# Substitutions in a nanobody designed against glutathione transferase

The target is a glutathione transferase, from an enzyme family known for attaching glutathione to reactive compounds.

Target sequence, possibly one domain of the protein: MKIYQARIAPNPRRVRIFLAEKDIAMEYVEVDIQKGEQYSPEFKQKNVLGLLPVLELDDGSHLSESIAICRYFEEVQPEPLLFGRDAKEKAIVEMWIRRCDFYFMFPTGMCFQNTSDYFKGLKRQVPEWGELCREKSAKFFNLLNNHFEHNDYLAGDYFSIADISAFCTVDFAKVIQQRIQPEHTHLQRWYDAVAARPSSKA

Starting binder, a 118-residue nanobody (VHH): EVQLVESGGGLVQPGRSLTLSCAASGFTISKYDIGWYRQAPGKQRELVAAIVLLTTEYADSVKGRFTISRDNAKNSIYLQMNSLRPEDTALYYCAAETFGSSSKPDYWGQGTQVTVSS

The two are predicted to dock like this:
């Protein structure tokens, strides 16, 4: 098996951290996103959306979507559990995954894609939309700080894929000049706890 | 072993320019978040400029005057400082961090002194 990825991108990083938490070794194949390799006809045969990451299974089939890839490996090797244990925990983890994807990663990514020279010539940009998305990303930083005042992790008192997702997005937000601020004391505490895990360097 | 070595500091008159250099060894600069920090006497160390992926960031106090850049072939980063002011006087540090850390850099240089006075 191998995973097509870009080391600088947050969604492939979710998978790297997840697999490291499970001690699963993987071959990573770098895709040059600045040259637009993910948009080539060859790559679109692996993922019709031209997005990273993509898991290539041993039978040569392909699975995309970082959370779907993580869920596949949770089924293959359940321990340590990162998607929750019972119906309630699994639902809470899923709720936070979706919150992070729709209200945190998406606006952060839209700001980056629409305001950064990194994507000049690769896609049509709408700077005003990007700036509105910057505000949404900043609001989510505040939401996280308030949440971590009373919780050790996103889903409660246990580490999960939801924390991996938020952690990757917090780091990624640097590309839109969004950083943890001095008043974000609870967010900083949570961030430091996740960053102290060896998997955070995967 | 990761090493960062700053150079190019010195004494300069207000309004003049200076270029700081930072040579990296033991890692490839394009795989790290990199930046320049400074510490004035009696003050805390502050971010001056950073390259995060391909995106640059500047402290408000230096915007329009300072430019961060890198040369991947020389594995080096630079800080071009124009229109220097006495308040830019500080010890300037080059720093690198593993992608994904926002609390503090993993590696620091020894610093190079910049003094702006008439």
């Amino acid at each position: 098996m191998k995973i097509y990825q870009a080391r600088i991108a947050p969604n492939p990083r979710r998978v790297r951290i997840f697999l490291a938490e499970k001690d699963i070794a993987m071959e990573y194949v770098e895709v040059d996103i600045q040259k637009g390799e993910q948009y080539s006809p060859e790559f679109k045969q692996k993922n019709v959306l031209g997005l990273l990451p993509v898991l290539e299974l041993d039978d040569g089939s392909h699975l995309s979507e970082s959370i779907a890839i993580c869920r596949y490996f949770e089924e293959v090797q359940p321990e340590p559990l990162l998607f929750g244990r019972d119906a309630k925990e699994k639902a809470i983890v899923e709720m936070w995954i979706r919150r992070c994807d729709f209200y945190f990663m998406f606006p952060t990514g839209m700001c980056f894609q629409n305001t950064s020279d990194y994507f000049k010539g690769l896609k049509r940009q709408v700077p005003e939309w990007g700036e509105l998305c910057r505000e949404k990303s900043a609001k989510f930083f505040n939401l996280l700080n308030n949440h971590f005042e009373h919780n050790d992790y996103l889903a409660g008192d246990y580490f999960s894929i939801a924390d991996i997702s938020a952690f990757c997005t917090v780091d990624f937000a640097k590309v839109i000049q969004q950083r943890i601020q001095p008043e974000h004391t609870h967010l900083q505490r949570w961030y430091d706890a996740v960053a102290a895990r060896p998997s955070s360097k995967a | 072993e990761v090493q960062l070595v700053e150079s190019g500091g010195g004494l300069v008159q207000p309004g003049r320019s200076l270029t700081l250099s930072c040579a990296a060894s033991g890692f490839t600069i394009s795989k790290y978040d990199i930046g320049w920090y400074r510490q004035a006497p009696g003050k805390q160390r502050e971010l001056v400029a950073a390259i995060v992926l391909l995106t640059t960031e500047y402290a408000d106090s230096v915007k329009g005057r300072f430019t961060i850049s890198r040369d991947n072939a020389k594995n080096s980063i630079y800080l071009q400082m124009n229109s220097l002011r006495p308040e830019d006087t500080a010890l300037y540090y080059c720093a690198a961090e593993t992608f994904g850390s926002s609390s503090k850099p993993d590696y620091w240089g020894q610093g190079t002194q910049v003094t702006v006075s008439s």

The site on the target is largely helical and rich in charge, with basic R7, R13, K174, R179 and K201 alongside acidic D171 and D192. Target I8, F112, Y118, V175 and Y191 supply nonpolar and aromatic surface. Residues are numbered sequentially along each chain, not by an antibody scheme.

All structures and outcomes here come from computation, with nothing measured in an assay. Each round is compared with the working design, the best so far, beginning with the starting nanobody.

## 1. T98→E

What happens when a threonine in the binder's CDR3 loop becomes glutamate?

Result: T98→E is predicted to improve binding and enters the working design. The starting nanobody cannot be placed reliably on the target, whereas this variant docks with E98 just brushing target R7. An acid plausibly suits that basic neighbour, though so light a contact hardly explains the whole gain.

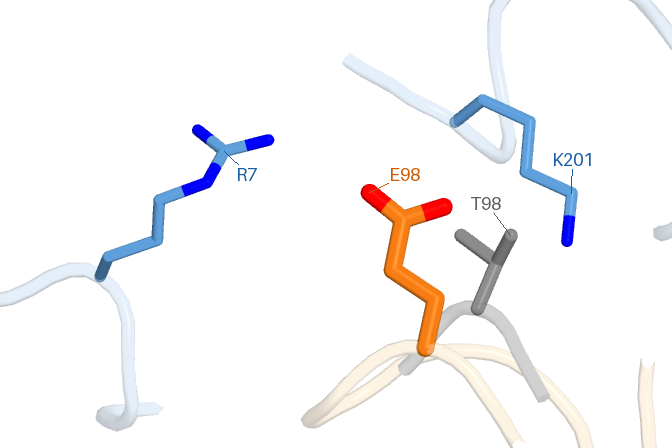
T98→E beside target R7 and K201, with the old side chain gray, the new one orange and target residues blue. These views use one predicted model apiece and draw its polar contacts as dashes; the discussion ignores those that don't recur across predictions.

## 2. K104→E/D106→S

How does CDR3 respond to reversing one charge and removing another?

Result: K104→E/D106→S leaves computed binding about level and is not kept. Binder K104 loses its salt bridge to target D192, which now faces another acid, and position 106 loses its bridge to target K201. Binder E97 also parts from target K174, while binder S103 gains a hydrogen bond and packing with target D171. Either those gains compensate or the bridges contribute little.

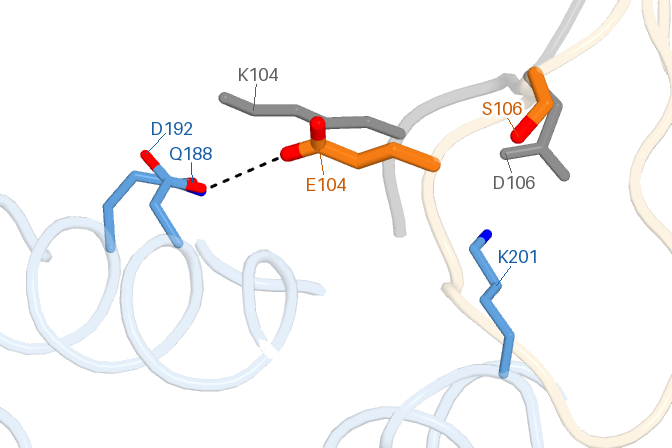
K104→E/D106→S with target Q188, D192 and K201.

## 3. E57→L

What does leucine do in place of a CDR2 glutamate?

Result: E57→L makes a poorer predicted binder and is dropped. Binder E57 rests against target Q177 and forms a salt bridge with target R179; with leucine, no dependable binding arrangement emerges. Leucine offers packing surface but cannot pair with arginine, so the missing charge is a likely cause.

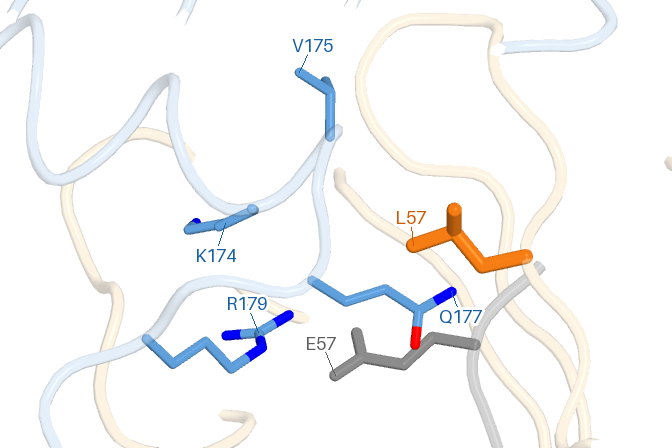
E57→L among target K174, V175, Q177 and R179.

## 4. L54→V/S101→D

What follows from a shorter side chain in CDR2 and an added acid in CDR3?

Result: With L54→V/S101→D, computed binding goes down sharply, and the pair is discarded. In the working design, L54 lies against target Y118, and S101 has backbone hydrogen bonds with target R13 and Y191. The variant's placement is uncertain. Valine may fall short of the tyrosine, or aspartate may be repelled by target D171, but the effects cannot be separated.

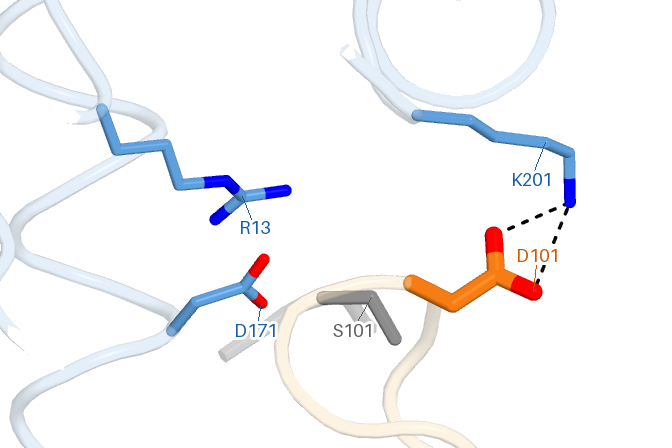
S101→D with target R13, D171 and K201.

## 5. S102→T

Does an extra methyl group at this CDR3 position matter?

Result: The modelled interaction is about as strong with S102→T, so serine stays. A backbone hydrogen bond with target Y191 gives way to glancing contacts with that tyrosine and neighbours including target F167, D171 and K201. There appears to be room for a small, neutral addition, but no reward for it.

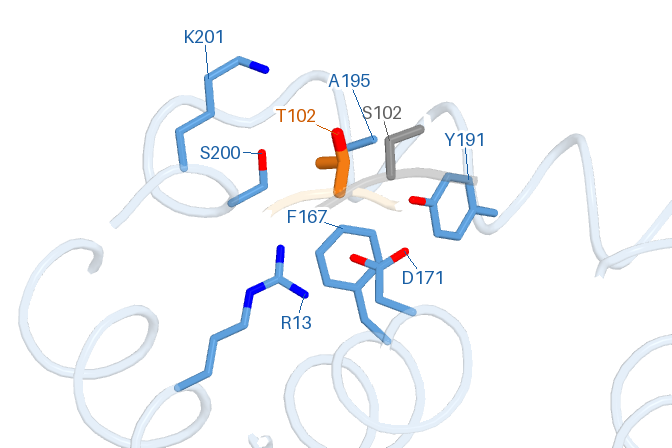
S102→T amid target residues including F167, D171, Y191 and K201.

## 6. S102→K

How does a long, positive side chain fare at the same position?

Result: S102→K is predicted to impair binding severely and is set aside. Where serine allows a backbone hydrogen bond with target Y191, lysine leaves the nanobody without a well-defined docking position. Its length and charge are probably hard to accommodate so near target R13, K174 and K201.

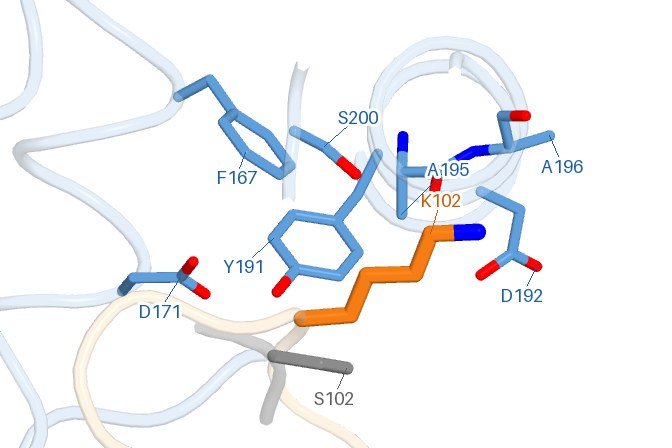
S102→K laid onto the earlier design's pose, with target residues including F167, D171, Y191 and D192.

## 7. S102→G

What if binder position 102 has no side chain?

Result: S102→G makes little difference to predicted binding and is not adopted. Glycine only grazes target R13, D171, K174, S200 and K201, and binder positions 102 and 103 both lose backbone hydrogen bonds with target Y191. Neither those bonds nor the serine hydroxyl seems essential in this design.

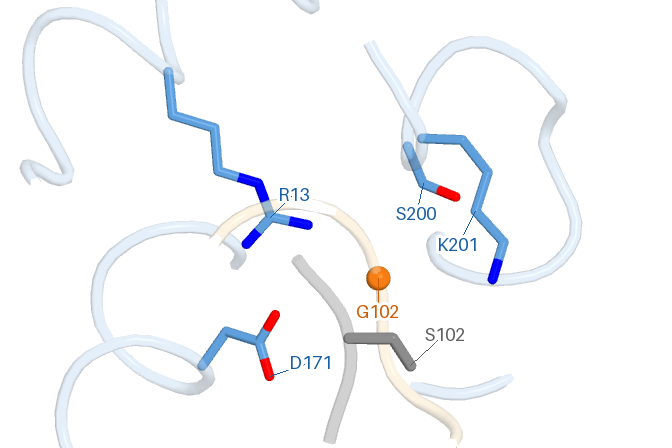
S102→G with target R13, D171, S200 and K201, the old binder laid onto the new pose.

## 8. E57→H

What is the effect of histidine at CDR2 position 57?

Result: E57→H yields a far poorer predicted binder, and glutamate remains. The arrangement that sets E57 against target Q177 and R179 is no longer reliably found. Histidine is polar and mostly neutral, leucine is nonpolar, and both fare badly here, suggesting that R179 calls for a negative partner.

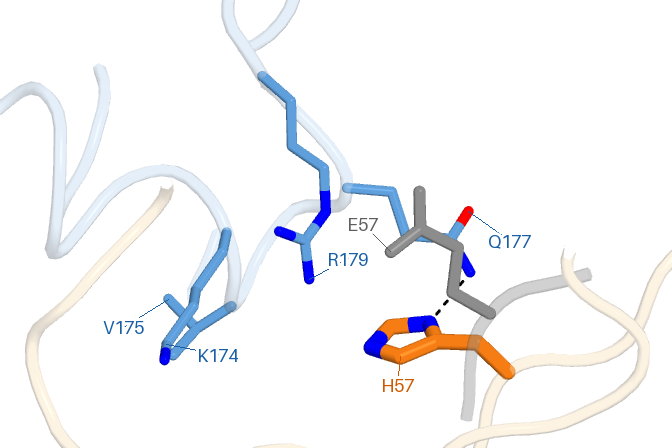
E57→H near target K174, V175, Q177 and R179.

## 9. F99→L

What comes of exchanging an aromatic ring in CDR3 for an aliphatic side chain?

Result: Computed binding holds roughly steady with F99→L, and the working design is unchanged. Leucine sits against target I8 just as phenylalanine does, so this contact apparently needs no ring.

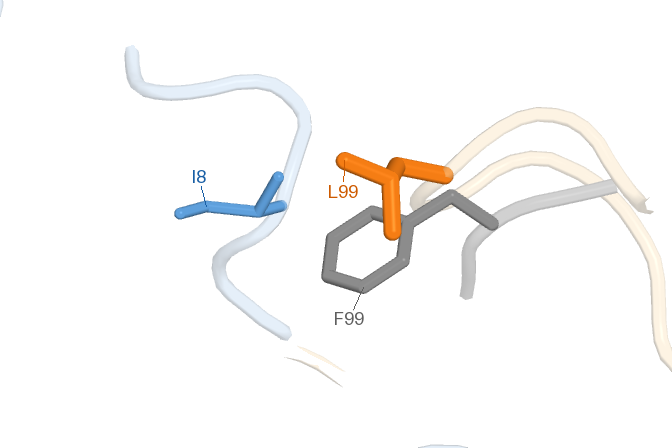
F99→L next to target I8.

## 10. L54→G/K104→V

How does the binder fare with smaller residues in both CDR2 and CDR3?

Result: The modelled interaction gets weaker with L54→G/K104→V, and neither is retained. Binder L54 normally meets target Y118 and binder K104 pairs with target D192, but the variant has no trustworthy placement. Since round 2 tolerates losing that salt bridge, suspicion falls on glycine, which removes packing surface and loosens the loop. Neither substitution is tested alone, however.

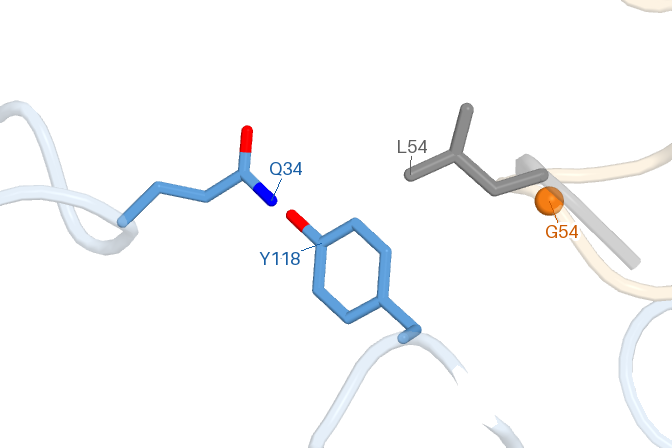
L54→G with target Q34 and Y118.

## 11. L53→F/F99→Y

What happens when CDR2 gains a ring and the ring at CDR3 position 99 gains a hydroxyl?

Result: L53→F/F99→Y is predicted to impair binding and goes no further. Binder L53 nestles among target I8, F112, Y118 and V175, with binder F99 also against I8. Once both are enlarged, the docking becomes uncertain. Crowding of this nonpolar patch is plausible, and either substitution could be responsible.

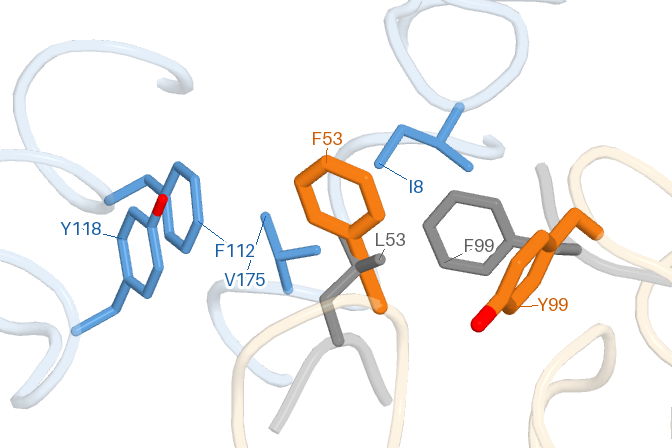
L53→F/F99→Y with target I8, F112, Y118 and V175.

## 12. S102→D

How does a negative charge behave at binder position 102?

Result: S102→D sends computed binding steeply down and is rejected. The serine version has a backbone hydrogen bond with target Y191, while the aspartate version finds no convincing fit. Target D171 may repel it. More broadly, threonine and glycine are tolerated where lysine and aspartate are not, which points to a place for small, uncharged residues.

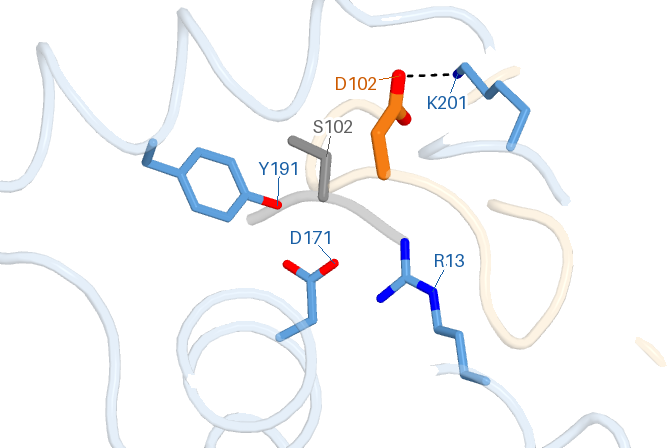
S102→D among target R13, D171, Y191 and K201.

## 13. F99→Q

What does a polar amide do in place of the CDR3 phenylalanine?

Result: F99→Q gives a better predicted binder and joins T98→E in the working design. Glutamine keeps the contact with target I8, and the backbone hydrogen bond of binder G100 moves from target R13 to R16. A flexible, polar side chain may suit the charged surroundings while still covering I8, although the contacts leave the reason open.

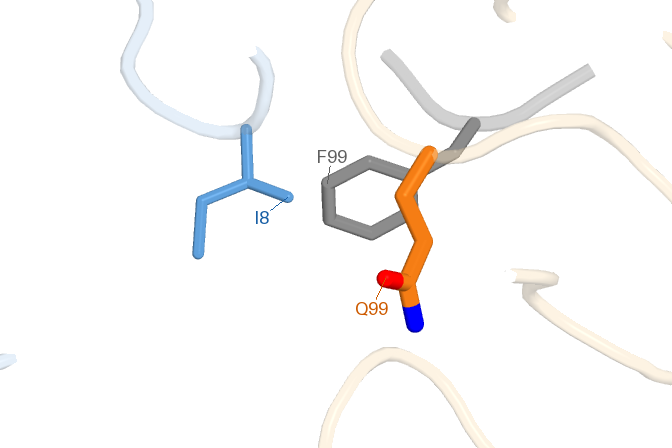
F99→Q beside target I8.

## 14. S103→T

What changes when CDR3 position 103 becomes branched?

Result: Predicted binding is much the same after S103→T, which is not carried forward. Like serine, threonine lies against target Y191 and hydrogen-bonds to it. It adds a backbone bond there and packing with target D171, while binder G100 regains its bond to target R13. Extra contacts need not mean a stronger modelled interaction.

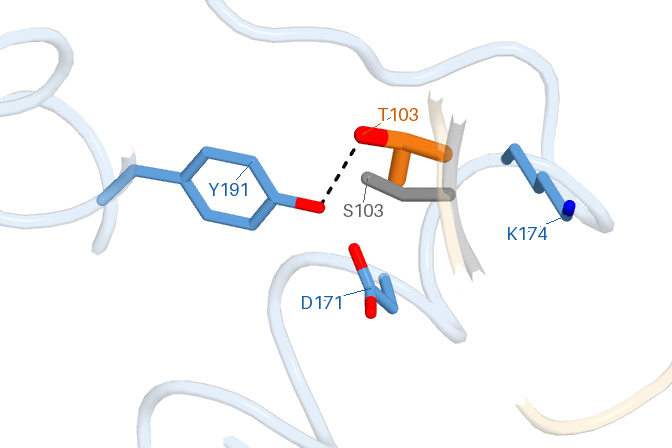
S103→T with target D171, K174 and Y191.

## 15. T55→N/S101→G

What follows from an asparagine in CDR2 together with a glycine in CDR3?

Result: With T55→N/S101→G the modelled interaction gets much stronger, and both enter the working design. Binder T55 only skims target S116, V175 and Q177, whereas N55 hydrogen-bonds to S116. Position 101 touches the target lightly before and after, shifting toward target D171 and K174.

Nearby, binder S102 gains a hydrogen bond to target Y191, and binder S103 a backbone bond with target D171. Binder L53 and Q99 come away from target I8, and binder G100 releases target R16. Glycine may let CDR3 resettle while the amide anchors CDR2, but the credit belongs to the pair.

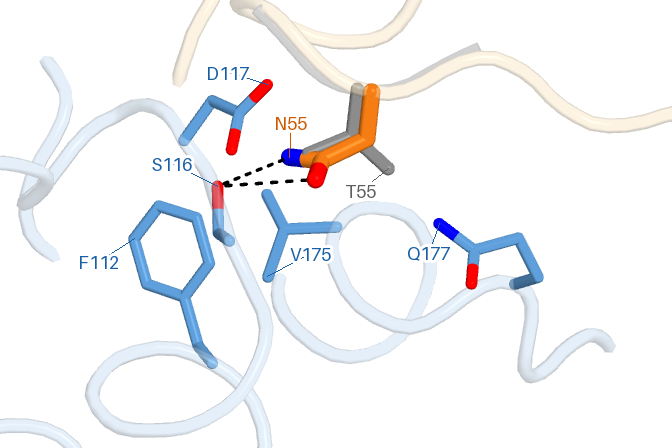
T55→N with target F112, S116, D117, V175 and Q177.

## 16. K104→I

What if the CDR3 lysine becomes a nonpolar isoleucine?

Result: K104→I leaves computed binding essentially where it is, so lysine stays. In this working design K104 leans on target Y191, and isoleucine does likewise, although binder S103 loses its packing with target D171 and a hydrogen bond to Y191. As in round 2, the positive charge looks dispensable.

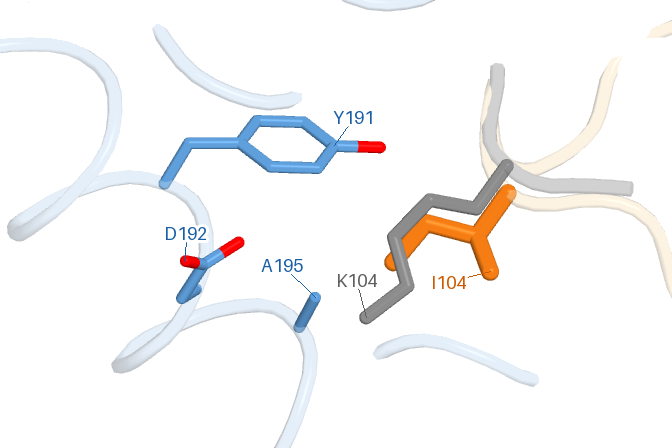
K104→I near target Y191, D192 and A195.

## What does this target want from a binder?

The best design overall carries T55→N/T98→E/F99→Q/S101→G. It is a far better predicted binder than the start, with a confidently modelled interface.

Final sequence: EVQLVESGGGLVQPGRSLTLSCAASGFTISKYDIGWYRQAPGKQRELVAAIVLLNTEYADSVKGRFTISRDNAKNSIYLQMNSLRPEDTALYYCAAEEQGGSSKPDYWGQGTQVTVSS

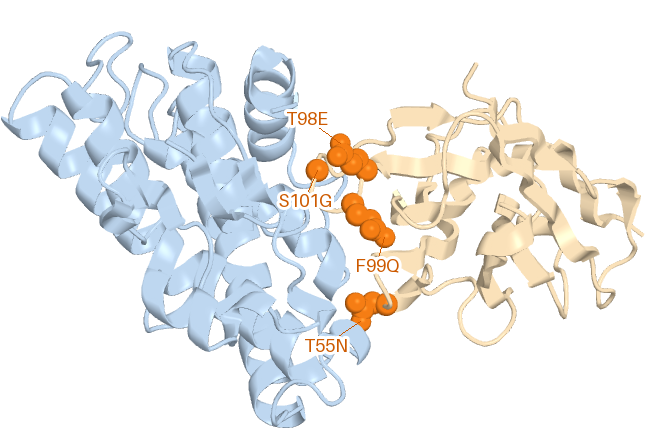
The whole final complex, with the target pale blue, the binder pale orange and side chains that differ from the start as orange spheres.

The predictions favor acids facing the target's basic residues. The evidence is clearest for binder E57 at target R179 and binder E98, which ends in a salt bridge with target R7. Binder D33 and E97 also pair with target K174, and binder D106 with target K201, though the E97 and D106 bridges appear less critical.

In CDR2, they favor aliphatic side chains on the nonpolar patch: binder V52 on target V175, L53 on target F112, Y118 and V175, and L54 on Y118. Beside these, binder N55 offers an amide to target S116, a substitution favored together with G101. In CDR3, they favor glutamine at 99 and small, neutral residues from 101 to 103, where the serines hydrogen-bond with target D171, K174 and Y191. Position 104 is more permissive.

The predictions argue against removing the acid at binder position 57 or placing either charge at 102. On the weaker evidence of paired substitutions, they also discourage shortening L54, putting an acid at 101, and enlarging positions 53 and 99 together.